Substitutions in a nanobody directed at a GFA family protein

A glutamine on a strand, just after two consecutive loop prolines, marks the site considered here on a GFA family protein from Alphaproteobacteria. The binder is a nanobody (VHH) of 119 residues. All structures and binding effects described are computed; none is measured.

Target sequence, possibly one domain of the protein: MAAKLTGGCLCGDIRYEVTGPPQRVFICHCTDCQQQSGSAFGMSLVVNEEDFHLTQGKPKTITSKSAAGRDKLGAFCPQCGTRIFHKTETRKGKVSLKPGTLDDTQVLKPDIHIWTVSKQPWVTIPEDMEAHEKSPE

Starting nanobody: QVQLVESGGGLVQAGGSLRLSCTASGRTSSISSMAWFRQAPGKEREFLATVNWRSDAIYYMDSVKGRFTISRDKGKNTVYLQMDSLKPEDTAVYYCTANAWGEYDENYWGQGTQVTVSS

Folding the sequences together gives this model.
Amino acid sequence: MAAKLTGGCLCGDIRYEVTGPPQRVFICHCTDCQQQSGSAFGMSLVVNEEDFHLTQGKPKTITSKSAAGRDKLGAFCPQCGTRIFHKTETRKGKVSLKPGTLDDTQVLKPDIHIWTVSKQPWVTIPEDMEAHEKSPE
Amino acid sequence: QVQLVESGGGLVQAGGSLRLSCTASGRTSSISSMAWFRQAPGKEREFLATVNWRSDAIYYMDSVKGRFTISRDKGKNTVYLQMDSLKPEDTAVYYCTANAWGEYDENYWGQGTQVTVSS
């Protein structure tokens, strides 16, 4: 069975596809990402913006500040609330997808943990995994 | 900077196999992923396969899954594309690409290697 880089929101109103290589897979442990995800951490898959295509629907956007203090544009489904992607000032031409929205999520592995200074104590980071107490910038 | 050099292209009969190589040099410690694209005459570039350099996660586009295999040798900073069951439609220039981690993620491209599949 072929793995595809397609996905969408919970209710199906928003659909997307990715036509180029995934570049980085982040886990962010900052408290903002914990709040936004409603989970122990946030996760993002970075792709080139030119490779990301909405195929159905139009997400709603909101602007906030990242843990590093930079502007962050977040996009979510206005019907069901599923967060789809975000963009930041520091990653021009890139889109950070929420990889839980992929149709096939089992093929992605994180390659970096950031903001581990606020990591929940019961979360284990593999010893050889790249990890930073804050942003790697 | 990262420099990429592809090799292994050539002429092959339909049904045959080729193995492409791409060796990275320069600031290779910053590489986060490497990928293969191709471009047939008169067509847009087509993404084929990628490997995440840190997690080893691999993705294939449907057009090549089952026939092409991406692999790598970290010690040589080299990514490979094993192409089996080649068809005339696979005739194209094949490009190696790399994404390198930095303040802005950088995308690098090789010069390409020609693959020609005769019927």
């Amino acid at each position: 069975m072929a793995a595809k880089l397609t996905g969408g929101c919970l209710c199906g109103d928003i659909r997307y596809e990715v036509t180029g290589p995934p570049q980085r897979v982040f886990i962010c442990h900052c408290t903002d990402c914990q709040q936004q995800s409603g989970s122990a951490f946030g996760m993002s898959l970075v792709v080139n913006e030119e490779d990301f295509h909405l195929t159905q629907g139009k997400p709603k956007t909101i602007t906030s500040k990242s843990a590093a203090g930079r502007d962050k544009l977040g996009a979510f489904c206005p019907q069901c609330g599923t967060r789809i992607f975000h963009k930041t000032e520091t990653r021009k031409g890139k889109v950070s997808l929420k990889p839980g929205t992929l149709d096939d999520t089992q093929v992605l592995k994180p390659d970096i943990h950031i903001w581990t200074v606020s990591k929940q104590p019961w979360v284990t980071i593999p010893e050889d995994m790249e990890a930073h107490e804050k942003s790697p910038e | 900077q990262v420099q990429l050099v592809e090799s292994g292209g050539g002429l092959v009969q339909a049904g045959g196999s080729l193995r492409l190589s791409c060796t990275a040099s320069g600031r290779t410690s910053s590489i986060s992923s490497m990928a293969w694209f191709r471009q047939a005459p008169g067509k847009e570039r087509e993404f084929l396969a990628t490997v995440n350099w840190r997690s080893d996660a691999i993705y294939y586009m449907d057009s090549v899954k089952g026939r092409f295999t991406i692999s790598r040798d970290k010690g040589k900073n080299t990514v490979y594309l094993q192409m089996d069951s080649l068809k005339p439609e696979d005739t194209a220039v094949y490009y190696c690409t790399a994404n390198a981690w930095g303040e802005y993620d950088e995308n690098y491209w090789g010069q390409g290697t020609q693959v020609t599949v005769s019927s």

Residues are numbered sequentially along each chain, not by an antibody scheme. At the outset, the glutamine, target Q23, forms hydrogen bonds with the binder's CDR1 and CDR3, while the prolines, target P21 and P22, lie against binder A35, F37, F47 and T50. Each trial alters the template, meaning the best design so far, and is compared with it. All substitutions are in the binder.

Trial 1. For S32N in CDR1, predicted binding is essentially flat. Serine hydrogen bonds to the backbone of target Q23 and rests against target R24. Asparagine keeps only the R24 contact, but binder S33 takes up a bond to the Q23 backbone, which may compensate. A bond from binder K65 to target M1 also disappears. The template is unchanged.

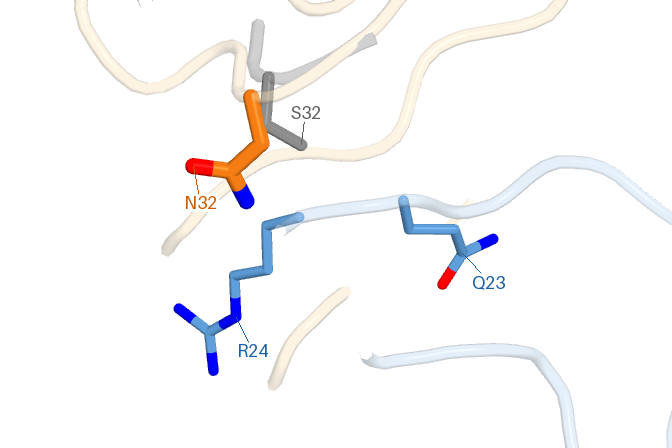
S32N beside target Q23 and R24, with the old side chain in gray, the new one in orange and target residues in blue. In every panel, a dashed line is a polar contact in that particular model; the text follows the consensus of the predictions, so the two can differ.

Trial 2. Carrying Y59R in CDR2, the binder is predicted to attach less firmly. Tyrosine lies against target L5, P22 and V107 and hydrogen bonds to the backbone of that helical valine. The variant cannot be placed with confidence, but a flexible, charged side chain is plausibly a poor substitute for a ring on this nonpolar patch. Y59 stays.

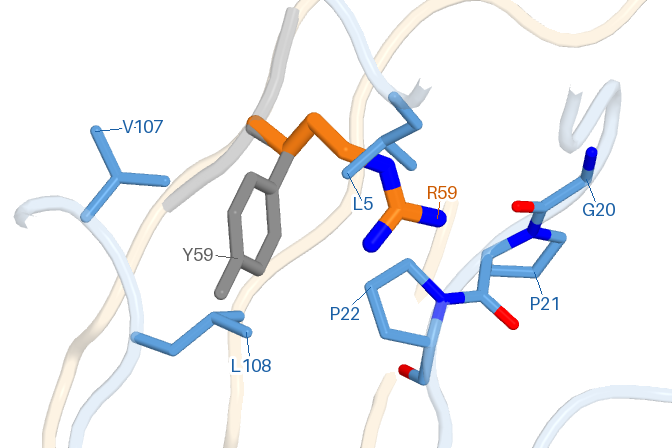
Y59R laid onto the earlier design's pose, near target L5, P22 and V107.

Trial 3. N52L in CDR2 makes predicted binding stronger. Asparagine hydrogen bonds to target D111, whereas leucine settles against the strand residues Q23 and V25. Binder S55 now bonds to D111 through both side chain and backbone, binder S33 bonds to the Q23 backbone, and binder K65 loses its bond to M1. The gain may come from adding nonpolar packing while D111 keeps a polar partner. N52L enters the template.

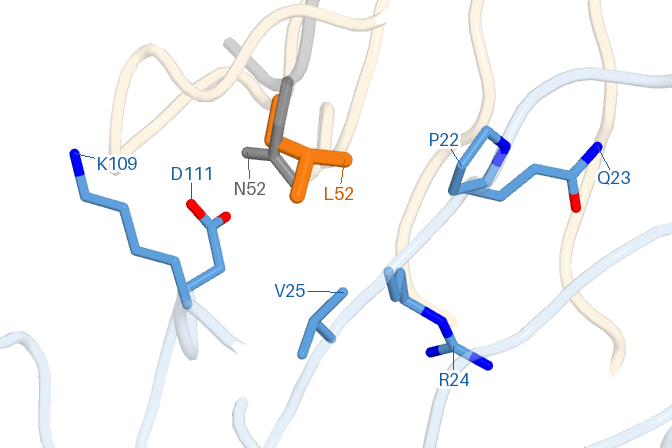
N52L with target Q23, V25 and D111.

Trial 4. In this binder, S55P in CDR2 is predicted to reduce binding sharply. Serine touches target K109 and makes both bonds to target D111. No reliable pose emerges with proline, which lacks a hydroxyl and a backbone NH and restricts backbone geometry, so it may disturb the whole loop. S55 is retained.

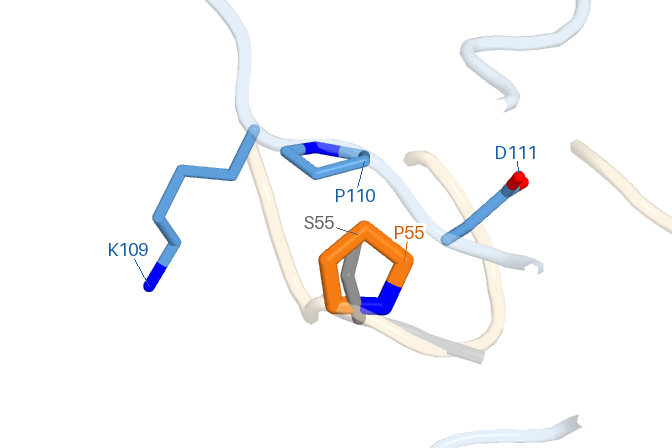
S55P next to target K109, P110 and D111.

Trial 5. The complex of the target with the CDR3 variant G102T is modelled as tighter than that with the template. Glycine only grazes target E137, and threonine makes no lasting target contact, so the residue's own contacts do not explain the gain. Elsewhere, binder R27 forms a salt bridge with E137, binder W101 reaches target I114, and binder Y59 loses its hydrogen bond. Threonine may act indirectly by limiting the flexibility of CDR3. G102T is carried forward.

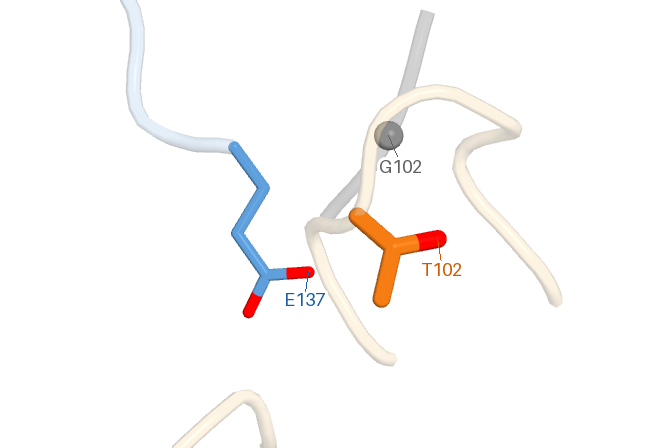
G102T and target E137.

Trial 6. N99Q in CDR3, set against the template, gives weaker predicted binding. Asparagine hydrogen bonds to target Q23 and R24. Glutamine, one methylene longer, keeps Q23 but trades R24 for target K94, and the salt bridge from binder R27 to target E137 is lost. Since the amide chemistry is the same, the extra length is the likely problem. N99 stays.

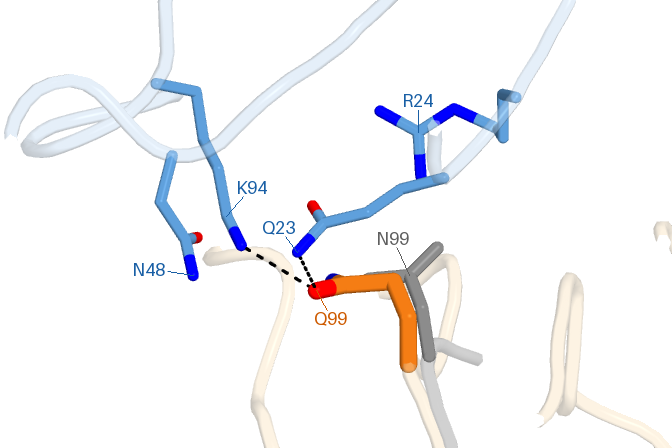
N99Q among target Q23, R24, N48 and K94.

Trial 7. For S32N in CDR1 together with N107D in CDR3, predicted binding is up. Position 32 again gives up its bond to the target Q23 backbone and stays against R24. At binder position 107, aspartate preserves the hydrogen bonds to target Q23 and N48 and turns the one to K94 into a salt bridge. Binder R27 loses its bridge to E137, and binder S55 its bonds to D111. An acid suits the neighbouring lysine, and S32N alone was neutral earlier, but neither substitution is isolated on this template, so the gain belongs to the pair. Both are adopted.

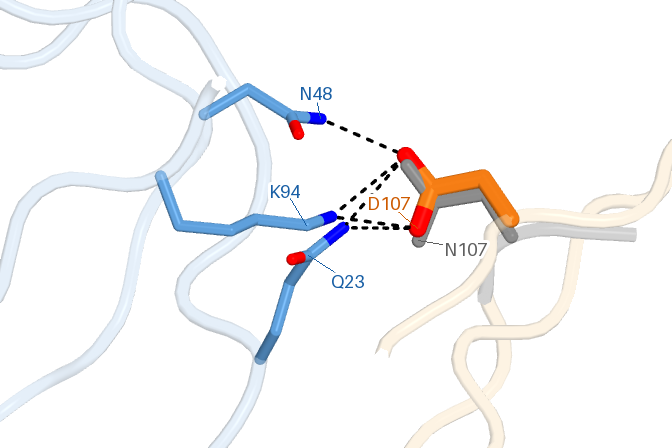
N107D with target Q23, N48 and K94.

Trial 8. Carrying N32F, the binder is expected to attach with about equal firmness. The ring keeps the contact with target R24 and extends to target I112. Binder S55 recovers its bonds to D111, and binder N99 bonds to R24. These additions bring no clear benefit, which suggests that position 32 is permissive. The template keeps N32.

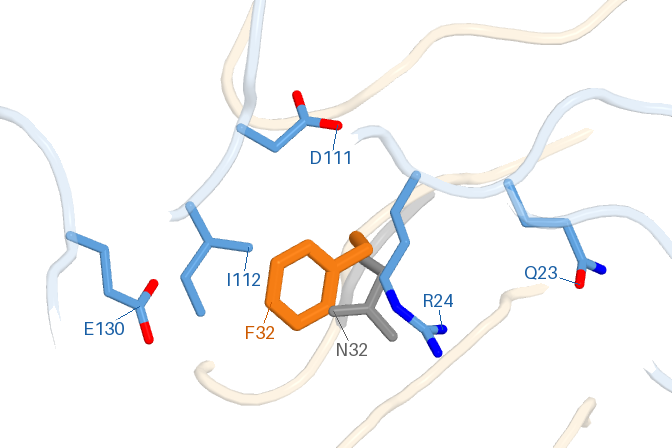
N32F near target R24 and I112.

Trial 9. D107P makes predicted binding far weaker. The binder's aspartate links target Q23, N48 and K94, and the proline variant has no dependable placement. A proline side chain can supply neither the hydrogen bonds nor the charge, and it may also bend CDR3 unfavorably. D107 is retained.

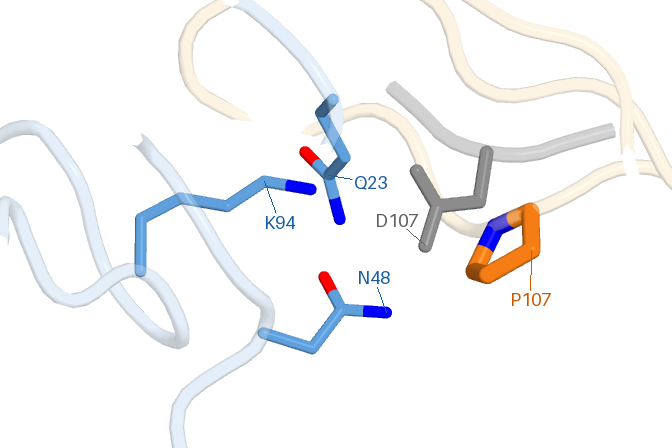
D107P beside target Q23, N48 and K94.

Trial 10. In this binder, R54F in CDR2 leaves predicted binding about the same. Arginine lies against target D111 and E130 and forms a salt bridge with E130. Phenylalanine touches both, adds I112 and bonds to D111 through its backbone, while binder L52 and S55 also engage D111. The new contacts may offset the lost charge pair. R54 stays.

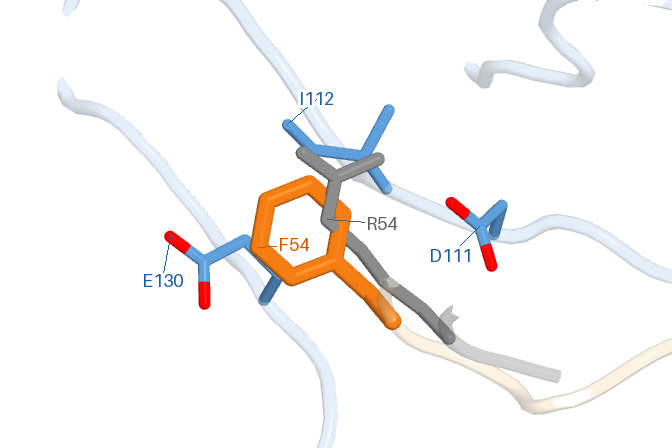
R54F with target D111, I112 and E130.

Trial 11. The complex with the CDR1 double variant S33G and A35L is modelled as far looser than that with the template. Binder S33 touches target Q23 and bonds to its backbone, and binder A35 sits against target P21. The variant yields no trustworthy pose. Glycine removes a hydroxyl and leucine may crowd the proline, but their effects cannot be separated. Neither is kept.

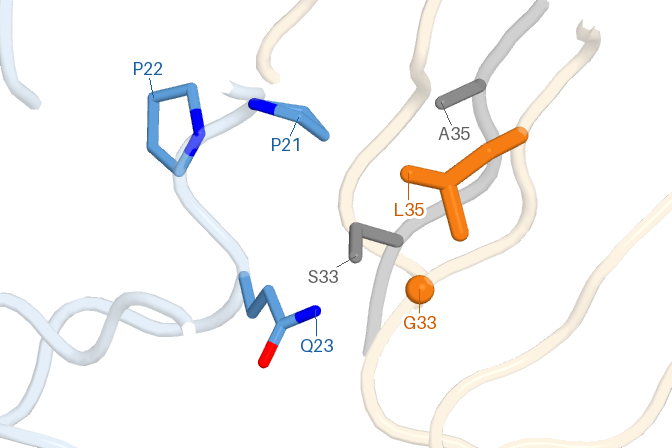
S33G and A35L with target P21, P22 and Q23.

Trial 12. N32Y in CDR1 with W101I in CDR3, set against the template, gives roughly equivalent predicted binding. Like phenylalanine, tyrosine at 32 touches target R24 and I112. Tryptophan lies on target P136 and E137, whereas isoleucine keeps E137 and exchanges P136 for R24. Binder S55 and N99 gain the same bonds as in trial 8. Both positions appear tolerant, although opposing effects could cancel. The template is unchanged.

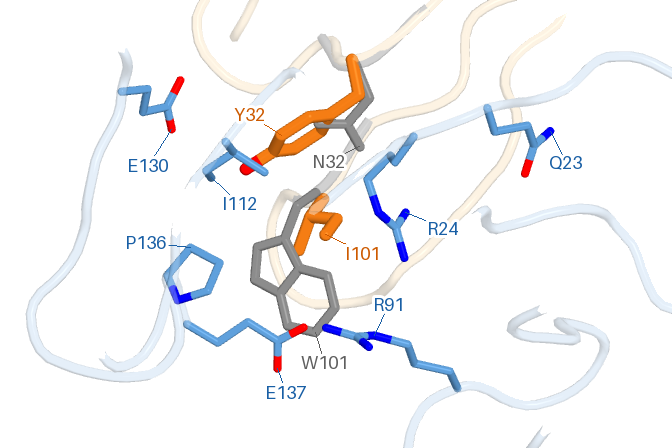
N32Y and W101I near target R24, I112, P136 and E137.

Trial 13. For D107F, predicted binding is sharply down. Phenylalanine lies against target P21 and Q23, but the hydrogen bonds to Q23 and N48 and the salt bridge to K94 are gone. Binder S55 regains its bonds to D111 without rescuing the complex. As with proline, the result suggests that these polar target residues need a polar partner. D107 stays.

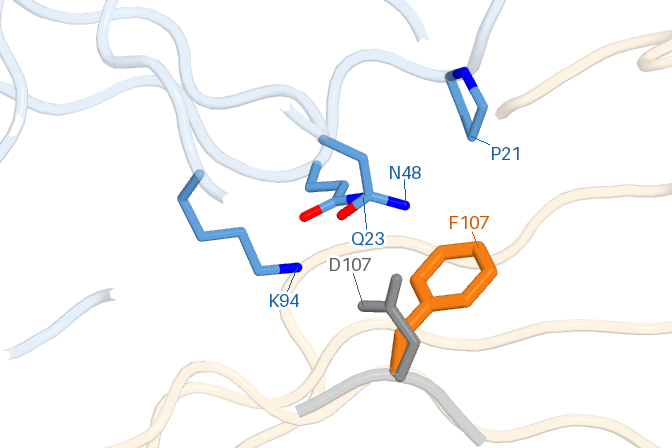
D107F with target P21, Q23, N48 and K94.

Trial 14. Carrying Y59V in CDR2 and D107G in CDR3, the binder is predicted to attach far less firmly. The pair removes the ring that covers target L5, P22 and V107, along with the carboxylate that engages target Q23, N48 and K94. The variant's position on the target is uncertain, and either loss could be responsible. Both substitutions are discarded.

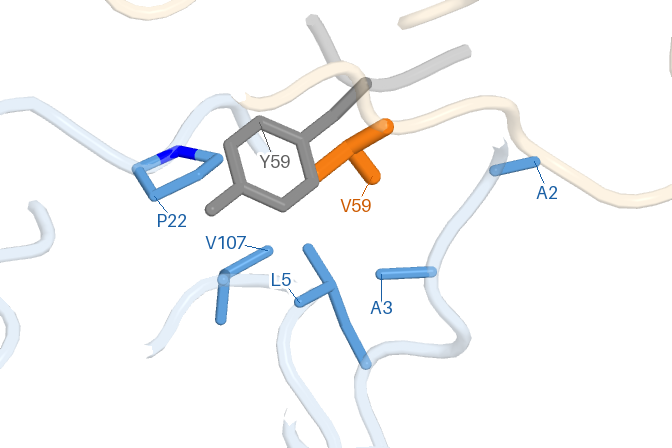
Y59V near target L5, P22 and V107.

Trial 15. Y59V in CDR2 with D105W in CDR3 makes predicted binding far weaker. Valine still touches target L5 and P22 but no longer reaches target V107. Aspartate at 105 forms salt bridges with target R24 and K94. Tryptophan gives these up, spreads over target Q23, R24, F26, V46, R91 and K94, and makes a backbone bond to K94. Binder N32 gains a bond to R24, but binder S33 loses its bond to Q23, and binder R54 comes close to the like-charged R24. Broader packing seems not to repay these costs, though neither substitution can be singled out. Neither is kept.

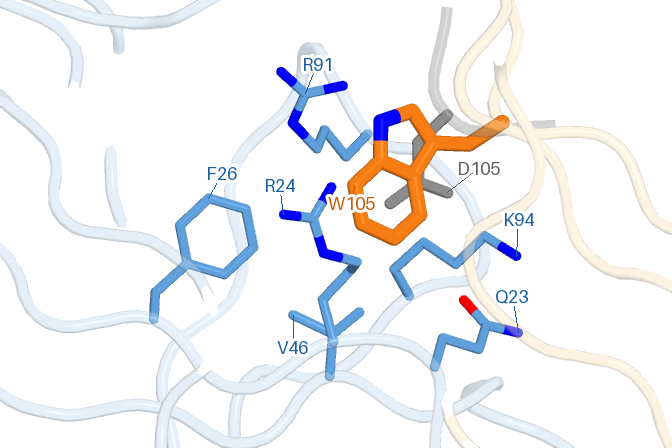
D105W among target Q23, R24, F26, V46, R91 and K94.

Trial 16. In this binder, Y59F does not appreciably alter predicted binding. Phenylalanine keeps target P22 and V107, exchanges L5 for A2, and loses the hydrogen bond to the V107 backbone. Taken with the arginine and valine variants, this suggests that the ring matters more than the hydroxyl. The template keeps Y59.

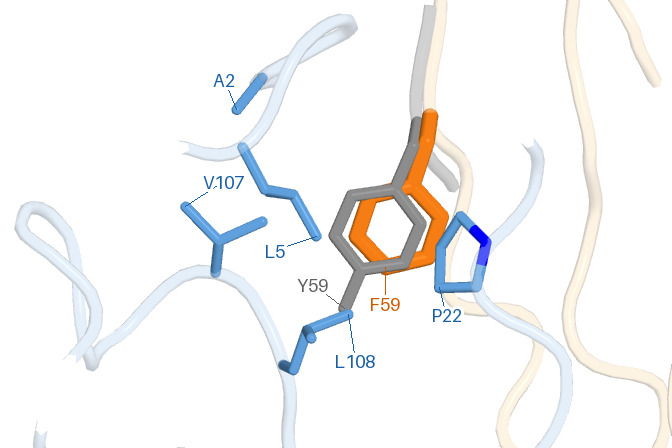
Y59F with target A2, L5, P22 and V107.

Trial 17. The complex with the variant carrying S33T in CDR1 and L52V in CDR2 is modelled as far looser than that with the template. Binder S33 and L52 both touch target Q23, and L52 also reaches V25. With no reliable pose to inspect, the cause is unclear, though both replacements branch close to the backbone and may fit this strand poorly. Neither is adopted.

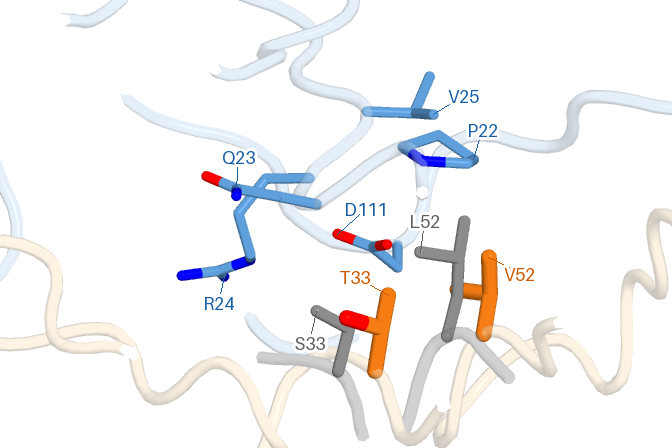
S33T and L52V with target Q23 and V25.

Trial 18. S33T alone, set against the template, gives weaker predicted binding. Threonine still touches target Q23 but loses the bond to its backbone, perhaps because the added methyl misdirects the hydroxyl. A salt bridge from binder R27 to target E137, and contacts from binder W101 to target F26 and I112, do not compensate. The loss is milder than in trial 17, implying that L52V adds to it there. S33 stays.

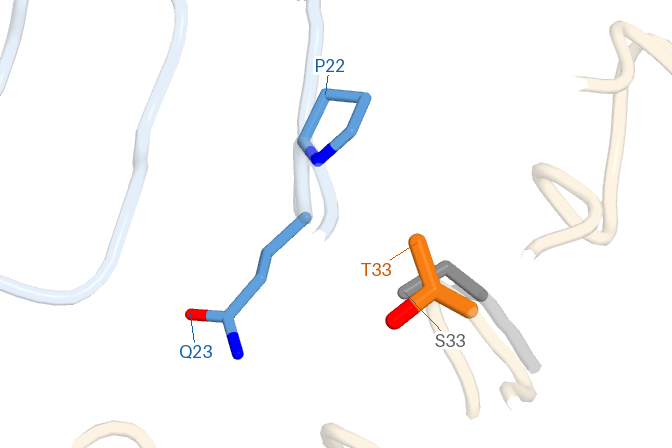
S33T beside target P22 and Q23.

The best design overall is that of trial 7, carrying S32N, N52L, G102T and N107D. It is predicted to bind far better than the starting nanobody, with moderate confidence in the modelled interface.

Final nanobody: QVQLVESGGGLVQAGGSLRLSCTASGRTSSINSMAWFRQAPGKEREFLATVLWRSDAIYYMDSVKGRFTISRDKGKNTVYLQMDSLKPEDTAVYYCTANAWTEYDEDYWGQGTQVTVSS

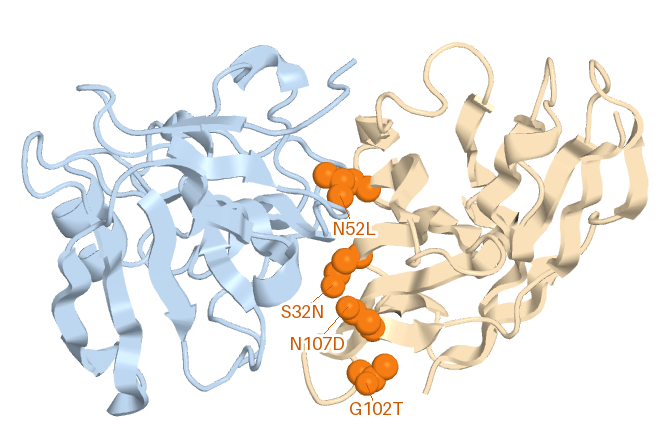
The whole final complex, with the target in pale blue, the binder in pale orange and side chains that differ from the start as orange spheres.

For this target, the predictions favor a binder that surrounds target Q23 with short polar side chains: serine at binder position 33, asparagine at 99 and aspartate at 107, where it also meets target N48 and K94. They favor nonpolar packing alongside, with leucine at binder 52 against target V25 and an aromatic ring at binder 59 over target P22 and V107. Threonine is preferred to glycine at binder 102, apparently for indirect reasons. Binder A35, F37, F47 and T50 cover the target's prolines, and binder D105 pairs with target R24 and K94, although none of these is tested alone. Binder positions 32 and 54, and probably 101, allow more freedom.

The predictions disfavor proline at binder 55 or 107, phenylalanine at 107, arginine at 59, and even one extra carbon at 33 or 99. Above all, they argue against trading the polar network around target Q23 and K94 for hydrophobic bulk.